The binder covers a patch of helices and connecting loops on an AraC family transcriptional regulator from Sphingobacterium sp. CZ-2. On this surface, leucines and a phenylalanine lie among acidic, basic and neutral polar side chains. The binder is an 82-residue minibinder that meets the patch with its second and fourth helices and its C-terminal tail.

Target sequence: MEASKDTRNLKCSNIDLKIIKEIKTYLEENSHEDIHIVTLVRQFGINEFKLKTIFKQVYGITVMRYLRKCRMDRAQDMLVNTDLEIKEIAFLIGFKYAHHFSKVYQAHFHVLPKDARGHIYDNLLINKS

Starting binder sequence: MKYLTLKEAKEILKSLSPEQRKAFRKYFRRFVSAAINGDDDEARAAALKLLEILKGYGGDPDDIEEFLRENPSEIAYVIFRR

This is the structural model for those sequences.
Amino acid sequence: MEASKDTRNLKCSNIDLKIIKEIKTYLEENSHEDIHIVTLVRQFGINEFKLKTIFKQVYGITVMRYLRKCRMDRAQDMLVNTDLEIKEIAFLIGFKYAHHFSKVYQAHFHVLPKDARGHIYDNLLINKS
Amino acid sequence: MKYLTLKEAKEILKSLSPEQRKAFRKYFRRFVSAAINGDDDEARAAALKLLEILKGYGGDPDDIEEFLRENPSEIAYVIFRR
């Protein structure tokens, strides 16, 4: 009959869930920025353990892997829909070095950025599902 | 409020005429190239041309260079999309 103690824990959990949702939106809107766990902790007022744990529990993916996904999705859209050079795209999505971008892109989409733009649009359909 | 928000900037960029969009894309590529090469003078010159294109849409023109530096990915996404 005494559930008030548990209610206190639920309220903290609800606050944490709201913050985690805000962080997800922030990553989606600001993926090009130099974002680290430390900067998110400071900006949103949630400790690192809670951030990593709750984010993965709610979304099934780590914070930094989600950021990378946001960056890769934006890069693919730029490759398909613009004539920007590979090094320009790498810079615009927050990579310091174009070769690092190409490695991460290939790991994510299983094609090189240059190949994704050319005659290989059909291979991109395999990765969209 | 007094600063151009990312949301407001996206709406302005979507409303550019085809000729304004073409000019914006040209100078934005110059800004990006200058930033990659560490050429601060060219980056500033390109940013000023971008500001001239945006003057007619409102907002605080003194904040445009800072906006460009903080949001280059979002600008490119809107302006270079077909």

All structures and binding changes described here are computational predictions, not experimental observations. Each candidate is made from the working design, the best binder so far, and compared with it. Target residues are always marked as such; all others belong to the binder.

## Candidate 1: L13I

Problem. What happens when L13, in helix 1, becomes its isomer isoleucine?

Solution. The predicted effect of L13I is neutral. Neither side chain has a stable contact with the target, which probably explains the indifference, although Y77 stops packing against target R74. The starting binder remains the working design.

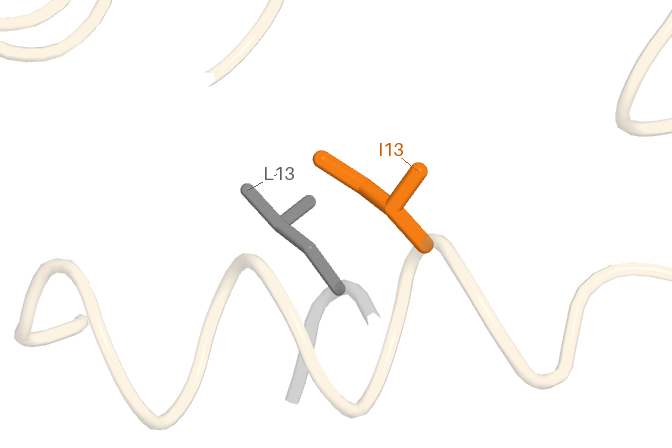
L13I, with the old side chain gray and the new one orange; target residues, blue in close-ups, are too distant to be drawn here. These views use one predicted model apiece and draw its polar contacts as dashes; some don't hold up in repeat predictions, and the text doesn't count them.

## Candidate 2: R82Q

Problem. R82 ends the tail. How does an uncharged glutamine fare there?

Solution. R82Q comes out level in the prediction and is not kept. Arginine rests against target N81, whereas glutamine only grazes it, and S73 loses contact with target L92. In this design the arginine has no salt bridge to lose.

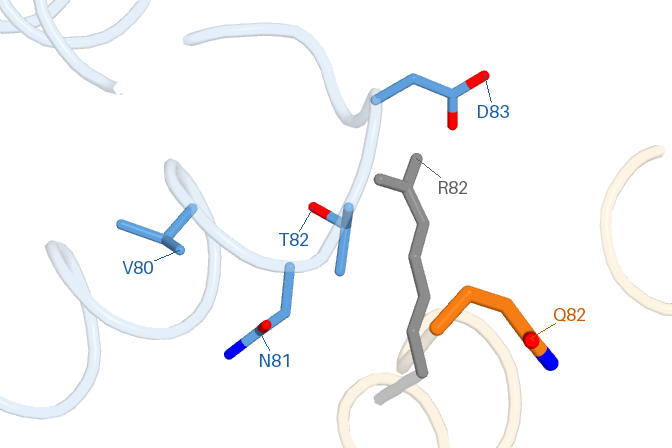
R82Q beside target V80, N81, T82 and D83.

## Candidate 3: A35V

Problem. What follows from enlarging A35, in helix 2, to valine?

Solution. A35V ties with the working design in silico, so alanine stays. Both residues lie against target F91. Neither the extra nonpolar bulk nor a new hydrogen bond from S73 to target R74 brings an evident advantage.

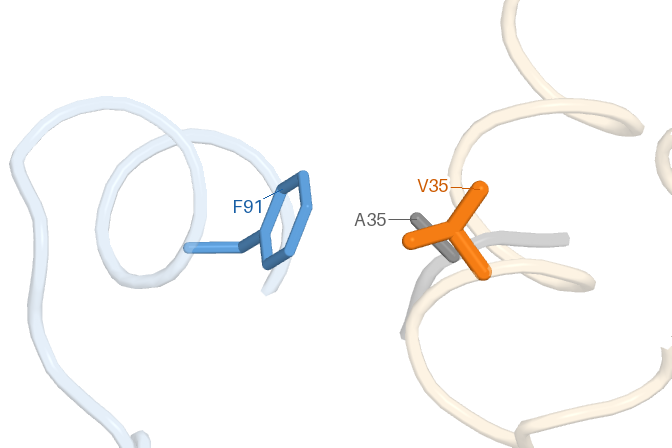
A35V next to target F91.

## Candidate 4: E74W

Problem. Does it matter if the acidic E74 of helix 4 becomes tryptophan?

Solution. E74W leaves the prediction about the same and is set aside. Tryptophan keeps the contact with target H32 but gives up the salt bridge to target R74. R81 also comes near that like-charged arginine, and S73 parts from target L92. The salt bridge appears dispensable, at least with tryptophan in its place.

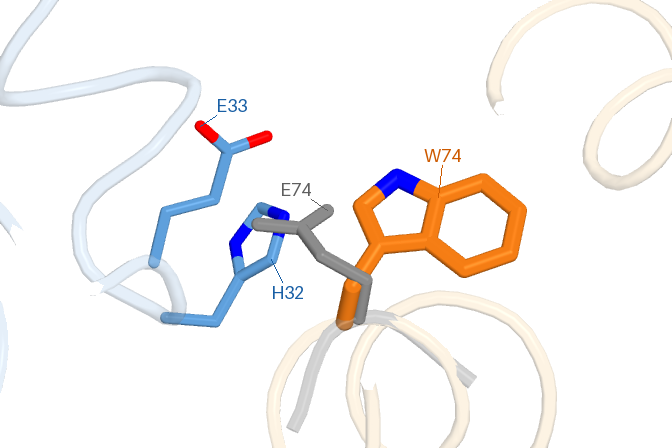
E74W near target H32 and E33, with the old binder laid onto the new pose.

## Candidate 5: R25V+F80L+R82F

Problem. Arginines in helix 2 and the tail turn nonpolar, while F80 in helix 4 becomes leucine. What is the combined result?

Solution. R25V+F80L+R82F underperforms in silico and is dropped. Beforehand, F80 lies against target T82 and L84, R82 meets target N81, and R25 has no lasting contact. The candidate cannot be placed reliably on the target, so its contacts are unknown, and no single mutation can be blamed.

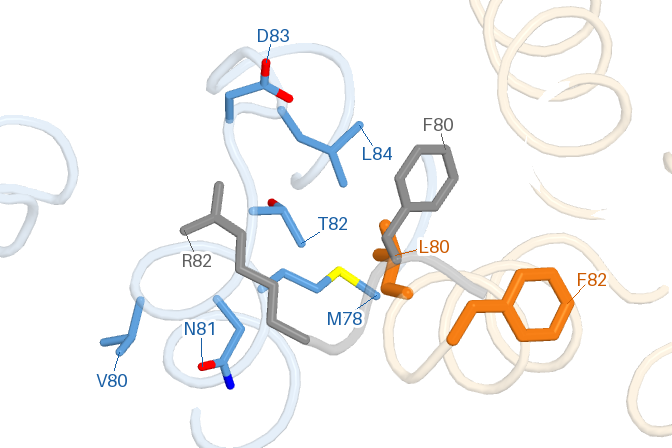
F80L and R82F with target M78, N81, T82, D83 and L84.

## Candidate 6: R25T+A76V+R82H

Problem. What if those arginines become threonine and histidine, and A76 in helix 4 becomes valine?

Solution. The predicted effect of R25T+A76V+R82H is negative, and the working design stands. A76 sits against target L92, where a branched side chain might crowd the interface. That is only a guess, since three residues change together and the candidate's binding position is uncertain.

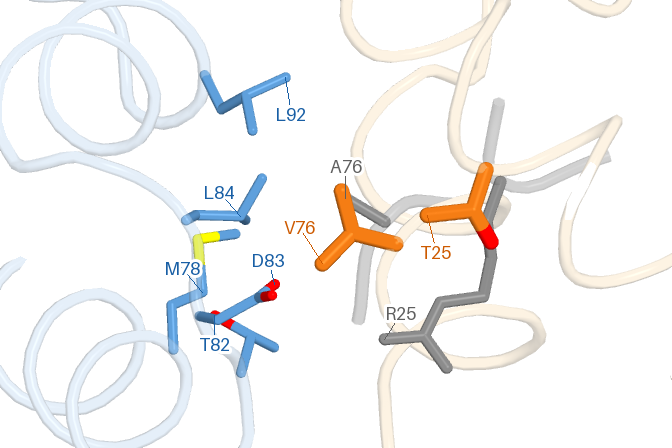
A76V and R25T with target M78, T82, D83, L84 and L92.

## Candidate 7: A35Q

Problem. How does the longer, polar glutamine do at position 35?

Solution. A35Q comes out ahead in the prediction and joins the working design. Like alanine and valine, glutamine contacts target F91. Its flexible chain and flat amide may fit the aromatic ring better than either, though the contacts do not establish this. The only new feature, R82 approaching the like-charged target R117, offers no explanation.

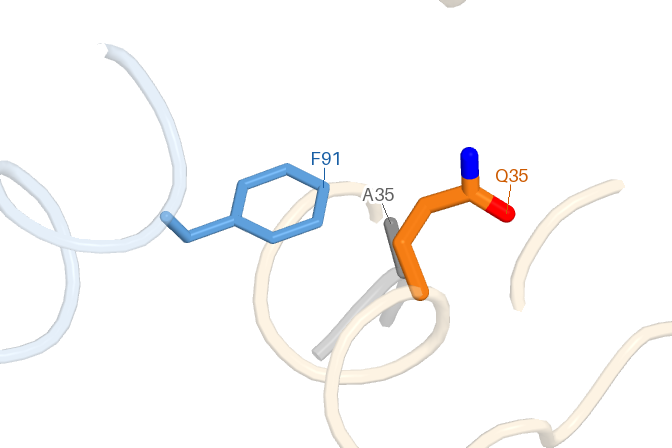
A35Q next to target F91.

## Candidate 8: A76K

Problem. What does a long, positively charged lysine do in place of A76?

Solution. A76K comes out far behind in the prediction and is discarded. Alanine nestles against target L92, while the lysine variant has no dependable bound arrangement. A nonpolar spot that suits a methyl group probably accommodates lysine's length or charge poorly.

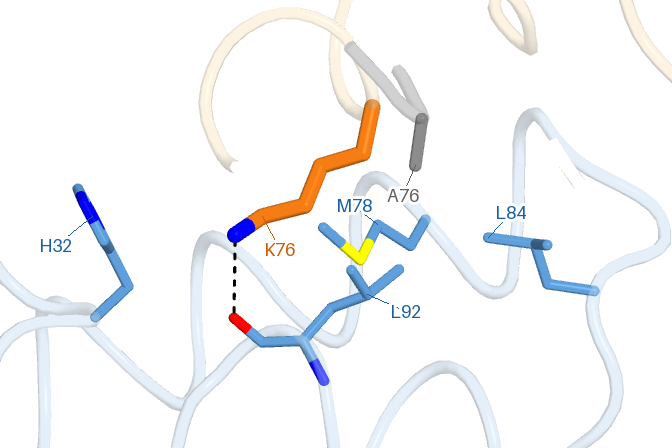
A76K among target H32, M78, L84 and L92.

## Candidate 9: R81P

Problem. R81 lies in the tail just beyond helix 4. What is the effect of proline here?

Solution. R81P has a negative predicted effect, so arginine stays. In the working design R81 only brushes target N81 and T82, and with proline the binder's placement is uncertain. Proline restricts the backbone and lacks an amide hydrogen, so the cost may lie in the tail's shape.

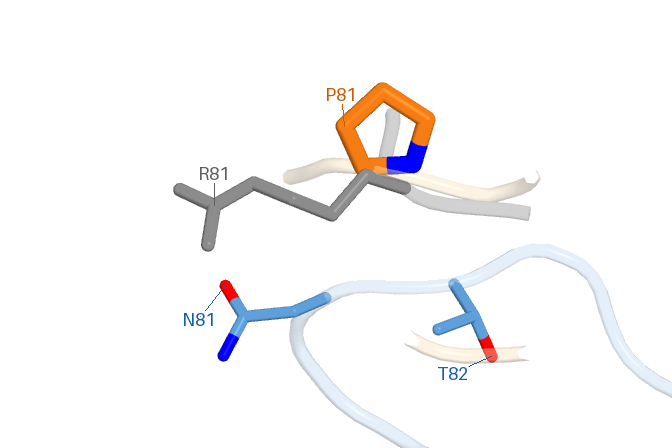
R81P near target N81 and T82, with the variant laid onto the earlier design's pose.

## Candidate 10: P72A

Problem. How does the design respond when P72, in helix 4, becomes alanine?

Solution. P72A outperforms the working design in silico and is carried forward with A35Q. Alanine touches target L92 more lightly than proline does, and F80 loses its packing against target T82, but R82 gains a salt bridge to target D83. Removing proline may let the helix settle in a way that positions the tail better.

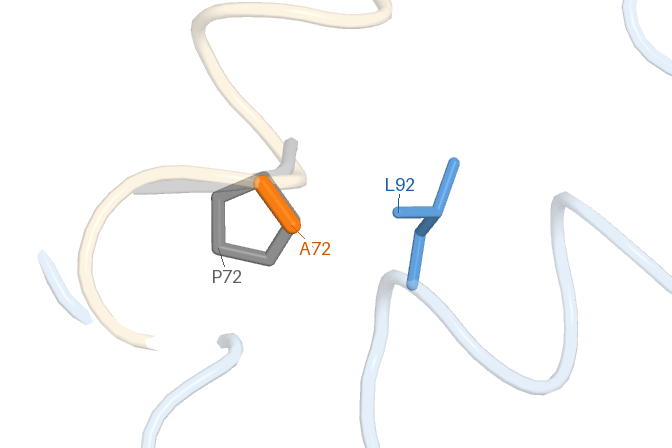
P72A beside target L92.

## Candidate 11: I64Y

Problem. Earlier in helix 4, I64 becomes an aromatic tyrosine. What changes?

Solution. I64Y makes no appreciable difference in silico and is not adopted. Neither residue engages the target consistently, so the larger side chain apparently adds nothing to the interface.

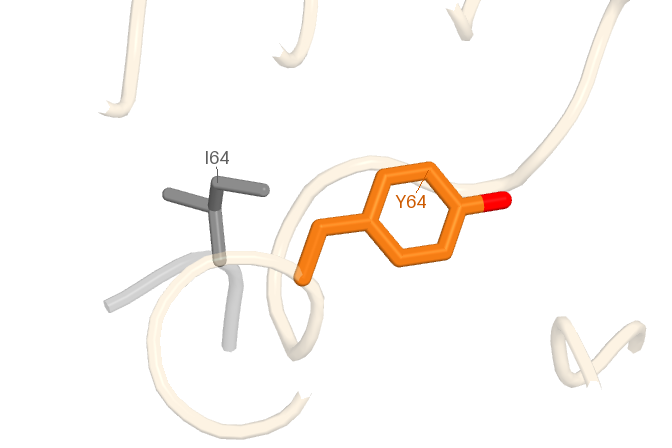
I64Y, with no target residue near enough to be drawn.

## Candidate 12: A76D

Problem. Aspartate is shorter than lysine and opposite in charge. How does it fare at position 76?

Solution. The predicted effect of A76D is strongly negative, and alanine is retained. A76 now lies against both target L84 and L92, whereas the variant cannot be positioned with confidence. Since both charges do very poorly, the likely difficulty is burying a larger, charged group against leucines.

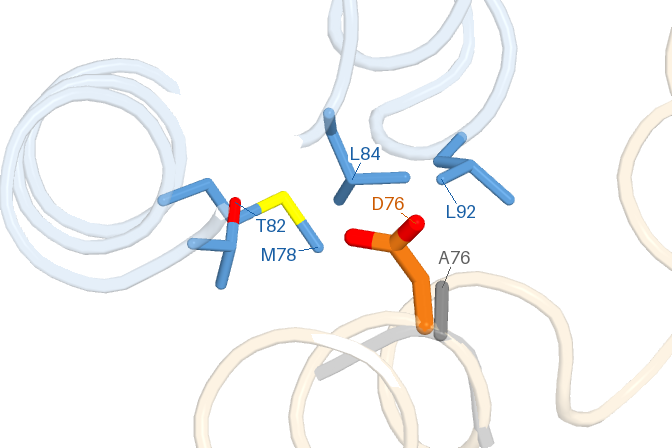
A76D among target M78, T82, L84 and L92, with the variant laid onto the earlier design's pose.

## Candidate 13: I36V

Problem. What comes of shortening I36, in helix 2, by one carbon?

Solution. I36V underperforms by a wide margin in silico and is rejected. Valine still reaches target F91, as isoleucine does, but the salt bridge from R82 to target D83 disappears. The extra carbon may help seat the whole binder, although the local contacts do not explain so large a drop.

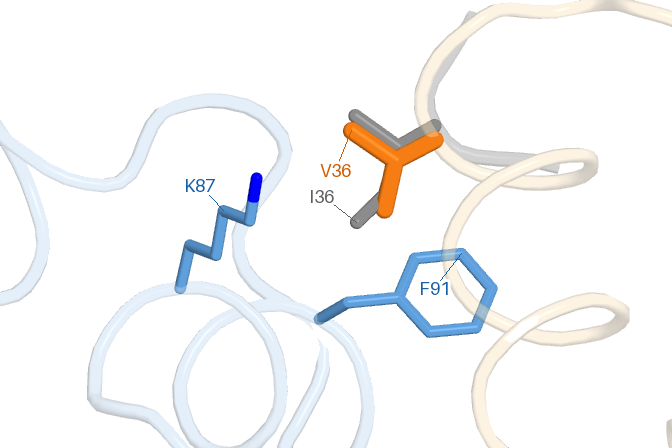
I36V with target K87 and F91.

## Candidate 14: R82N

Problem. With A35Q and P72A in place, what does asparagine do at position 82?

Solution. R82N comes out behind in the prediction, so arginine remains. Asparagine keeps the backbone hydrogen bond to target N81 and the packing against target T82, and bonds to the backbone of target D83 instead of target T82. It avoids the like charge of target R117, but loses the packing against target N81 and the salt bridge to target D83. That bridge is absent from the starting design, which may be why R82Q is neutral there.

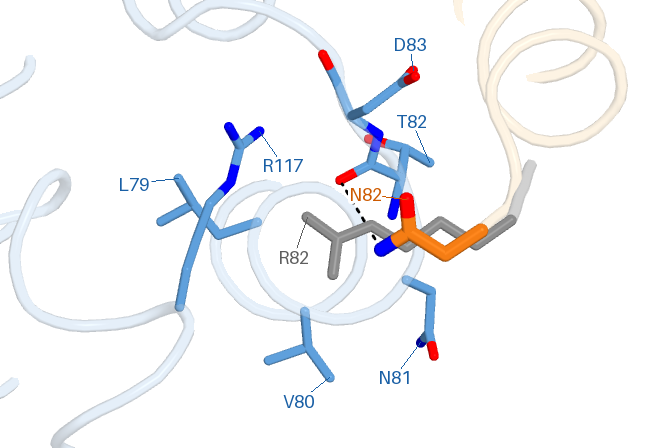
R82N with target V80, N81, T82, D83 and R117.

## Candidate 15: F28Y

Problem. What is the result of adding a hydroxyl to F28 in helix 2?

Solution. F28Y underperforms in silico and is left out. Phenylalanine has no persistent target contact in the working design, and tyrosine only skims target L92. The contacts give no clear cause; the hydroxyl may sit awkwardly in nonpolar surroundings.

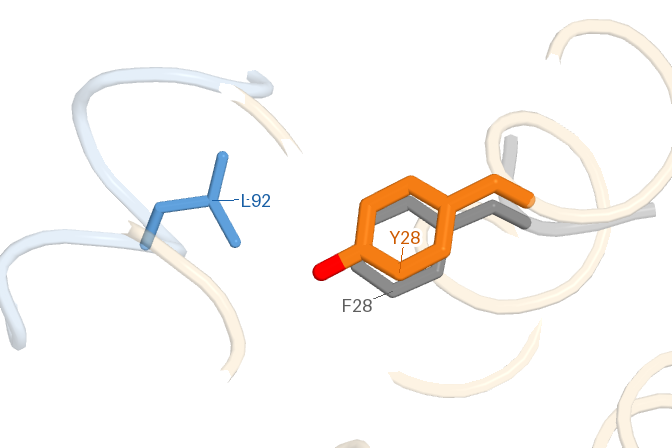
F28Y near target L92.

## Candidate 16: Y77S

Problem. Serine has a hydroxyl but no ring. How does it compare with Y77 in helix 4?

Solution. For Y77S the predicted effect is negative, and tyrosine is kept. Tyrosine spans target R74, D77 and T82 and hydrogen-bonds to target D77; serine makes only a hydrogen bond to target R74. Elsewhere, R29 replaces R82 as the salt-bridge partner of target D83, F80 regains target T82, and A76 loses target L84. Serine seems too short to cover this surface.

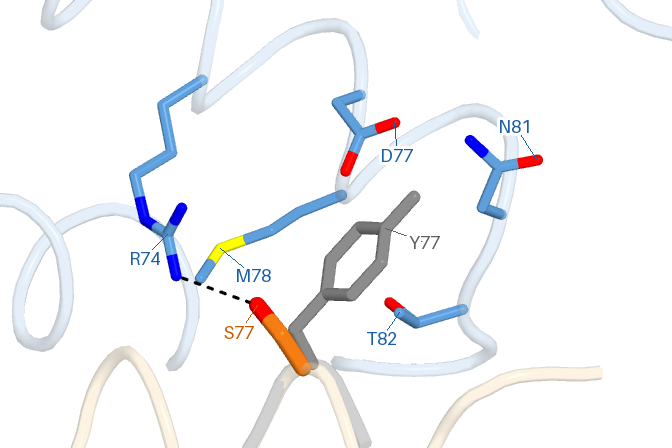
Y77S with target R74, D77, M78, N81 and T82.

## Candidate 17: F80N

Problem. What happens when F80, at the end of helix 4, becomes a small, polar asparagine?

Solution. F80N falls far behind in the prediction and is not retained. Asparagine still meets target L84 and adds target T82, but the backbone hydrogen bond to target D83 goes. So do the packing of R29 against target E88, that of A76 against target L84, and the R82 salt bridge. The ring plausibly steadies this whole region.

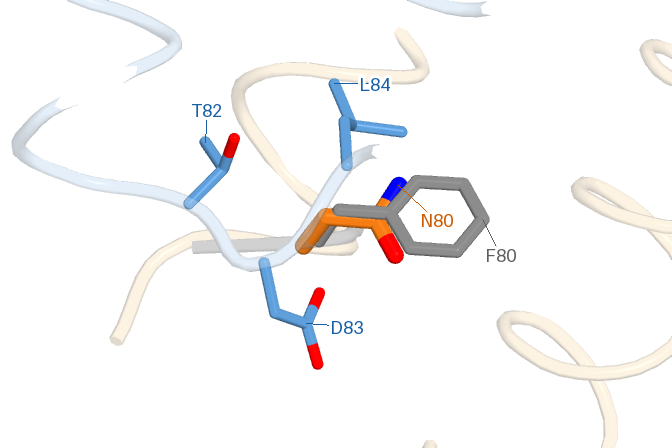
F80N beside target T82, D83 and L84.

## Candidate 18: K7E+F28M+A43V

Problem. A charge reverses in helix 1, methionine replaces a ring in helix 2, and an alanine grows in helix 3. What is the net effect?

Solution. K7E+F28M+A43V has a positive predicted effect, and all three mutations enter the working design. None of these positions holds a stable target contact before or after, but Y77 now also reaches target M78. An indirect adjustment of the binder's fold is possible, and the gain cannot be assigned to any one mutation.

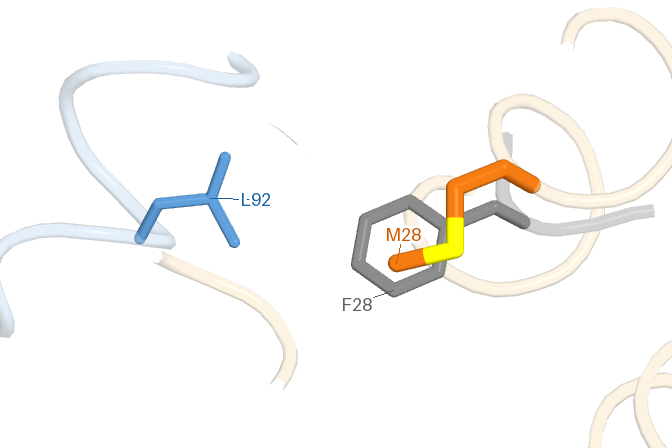
F28M near target L92.

## Candidate 19: F80N

Problem. How does asparagine at position 80 fare in this updated working design?

Solution. F80N again underperforms in silico, though less severely, and phenylalanine stays. This time both the backbone hydrogen bond to target D83 and the contact with target L84 survive. A76 still loses target L84, and R82 yields its salt bridge with target D83 to R29. These repeated losses suggest that the ring supports its neighbours' contacts.

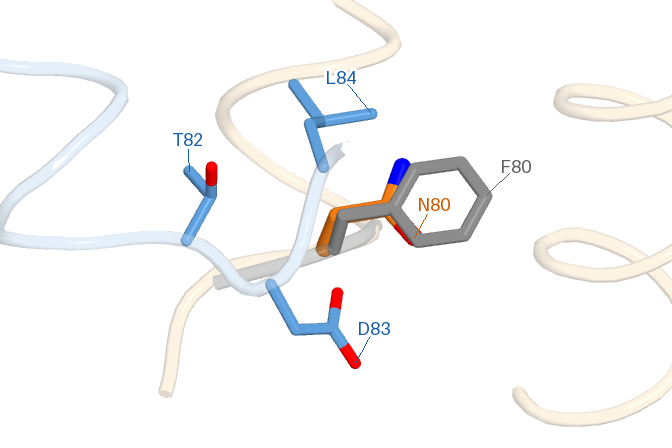
F80N with target T82, D83 and L84.

## The resulting design

The best design overall carries K7E+F28M+A35Q+A43V+P72A. It comes out far ahead of the start in the prediction, and its interface is modelled with confidence.

Final binder sequence: MKYLTLEEAKEILKSLSPEQRKAFRKYMRRFVSAQINGDDDEVRAAALKLLEILKGYGGDPDDIEEFLRENASEIAYVIFRR

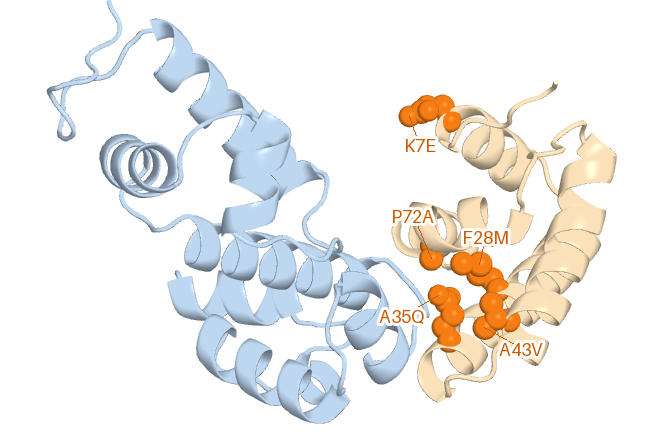
The whole final complex, with the target pale blue, the binder pale orange and side chains that differ from the start as orange spheres.

## What this target wants from a binder

On helix 2, the predictions favor covering target F91 with V32, Q35 and I36, with glutamine preferred to alanine at 35 and isoleucine strongly preferred to valine at 36. In the final model R25 pairs with target D83, and R29 with target E85 and E88, though neither arginine is tested alone.

On helix 4, they favor alanine over proline at 72, a small nonpolar residue at 76 and phenylalanine at 80 against target L84, and tyrosine at 77 to cover target R74, D77 and M78. In the tail, R82 combines hydrogen bonds to the target's backbone with a salt bridge to target D83. Positions 13, 64 and 74 tolerate the replacements tried.

The predictions argue against charge at 76, small polar residues at 77 or 80, tyrosine at 28, proline at 81 and asparagine at 82.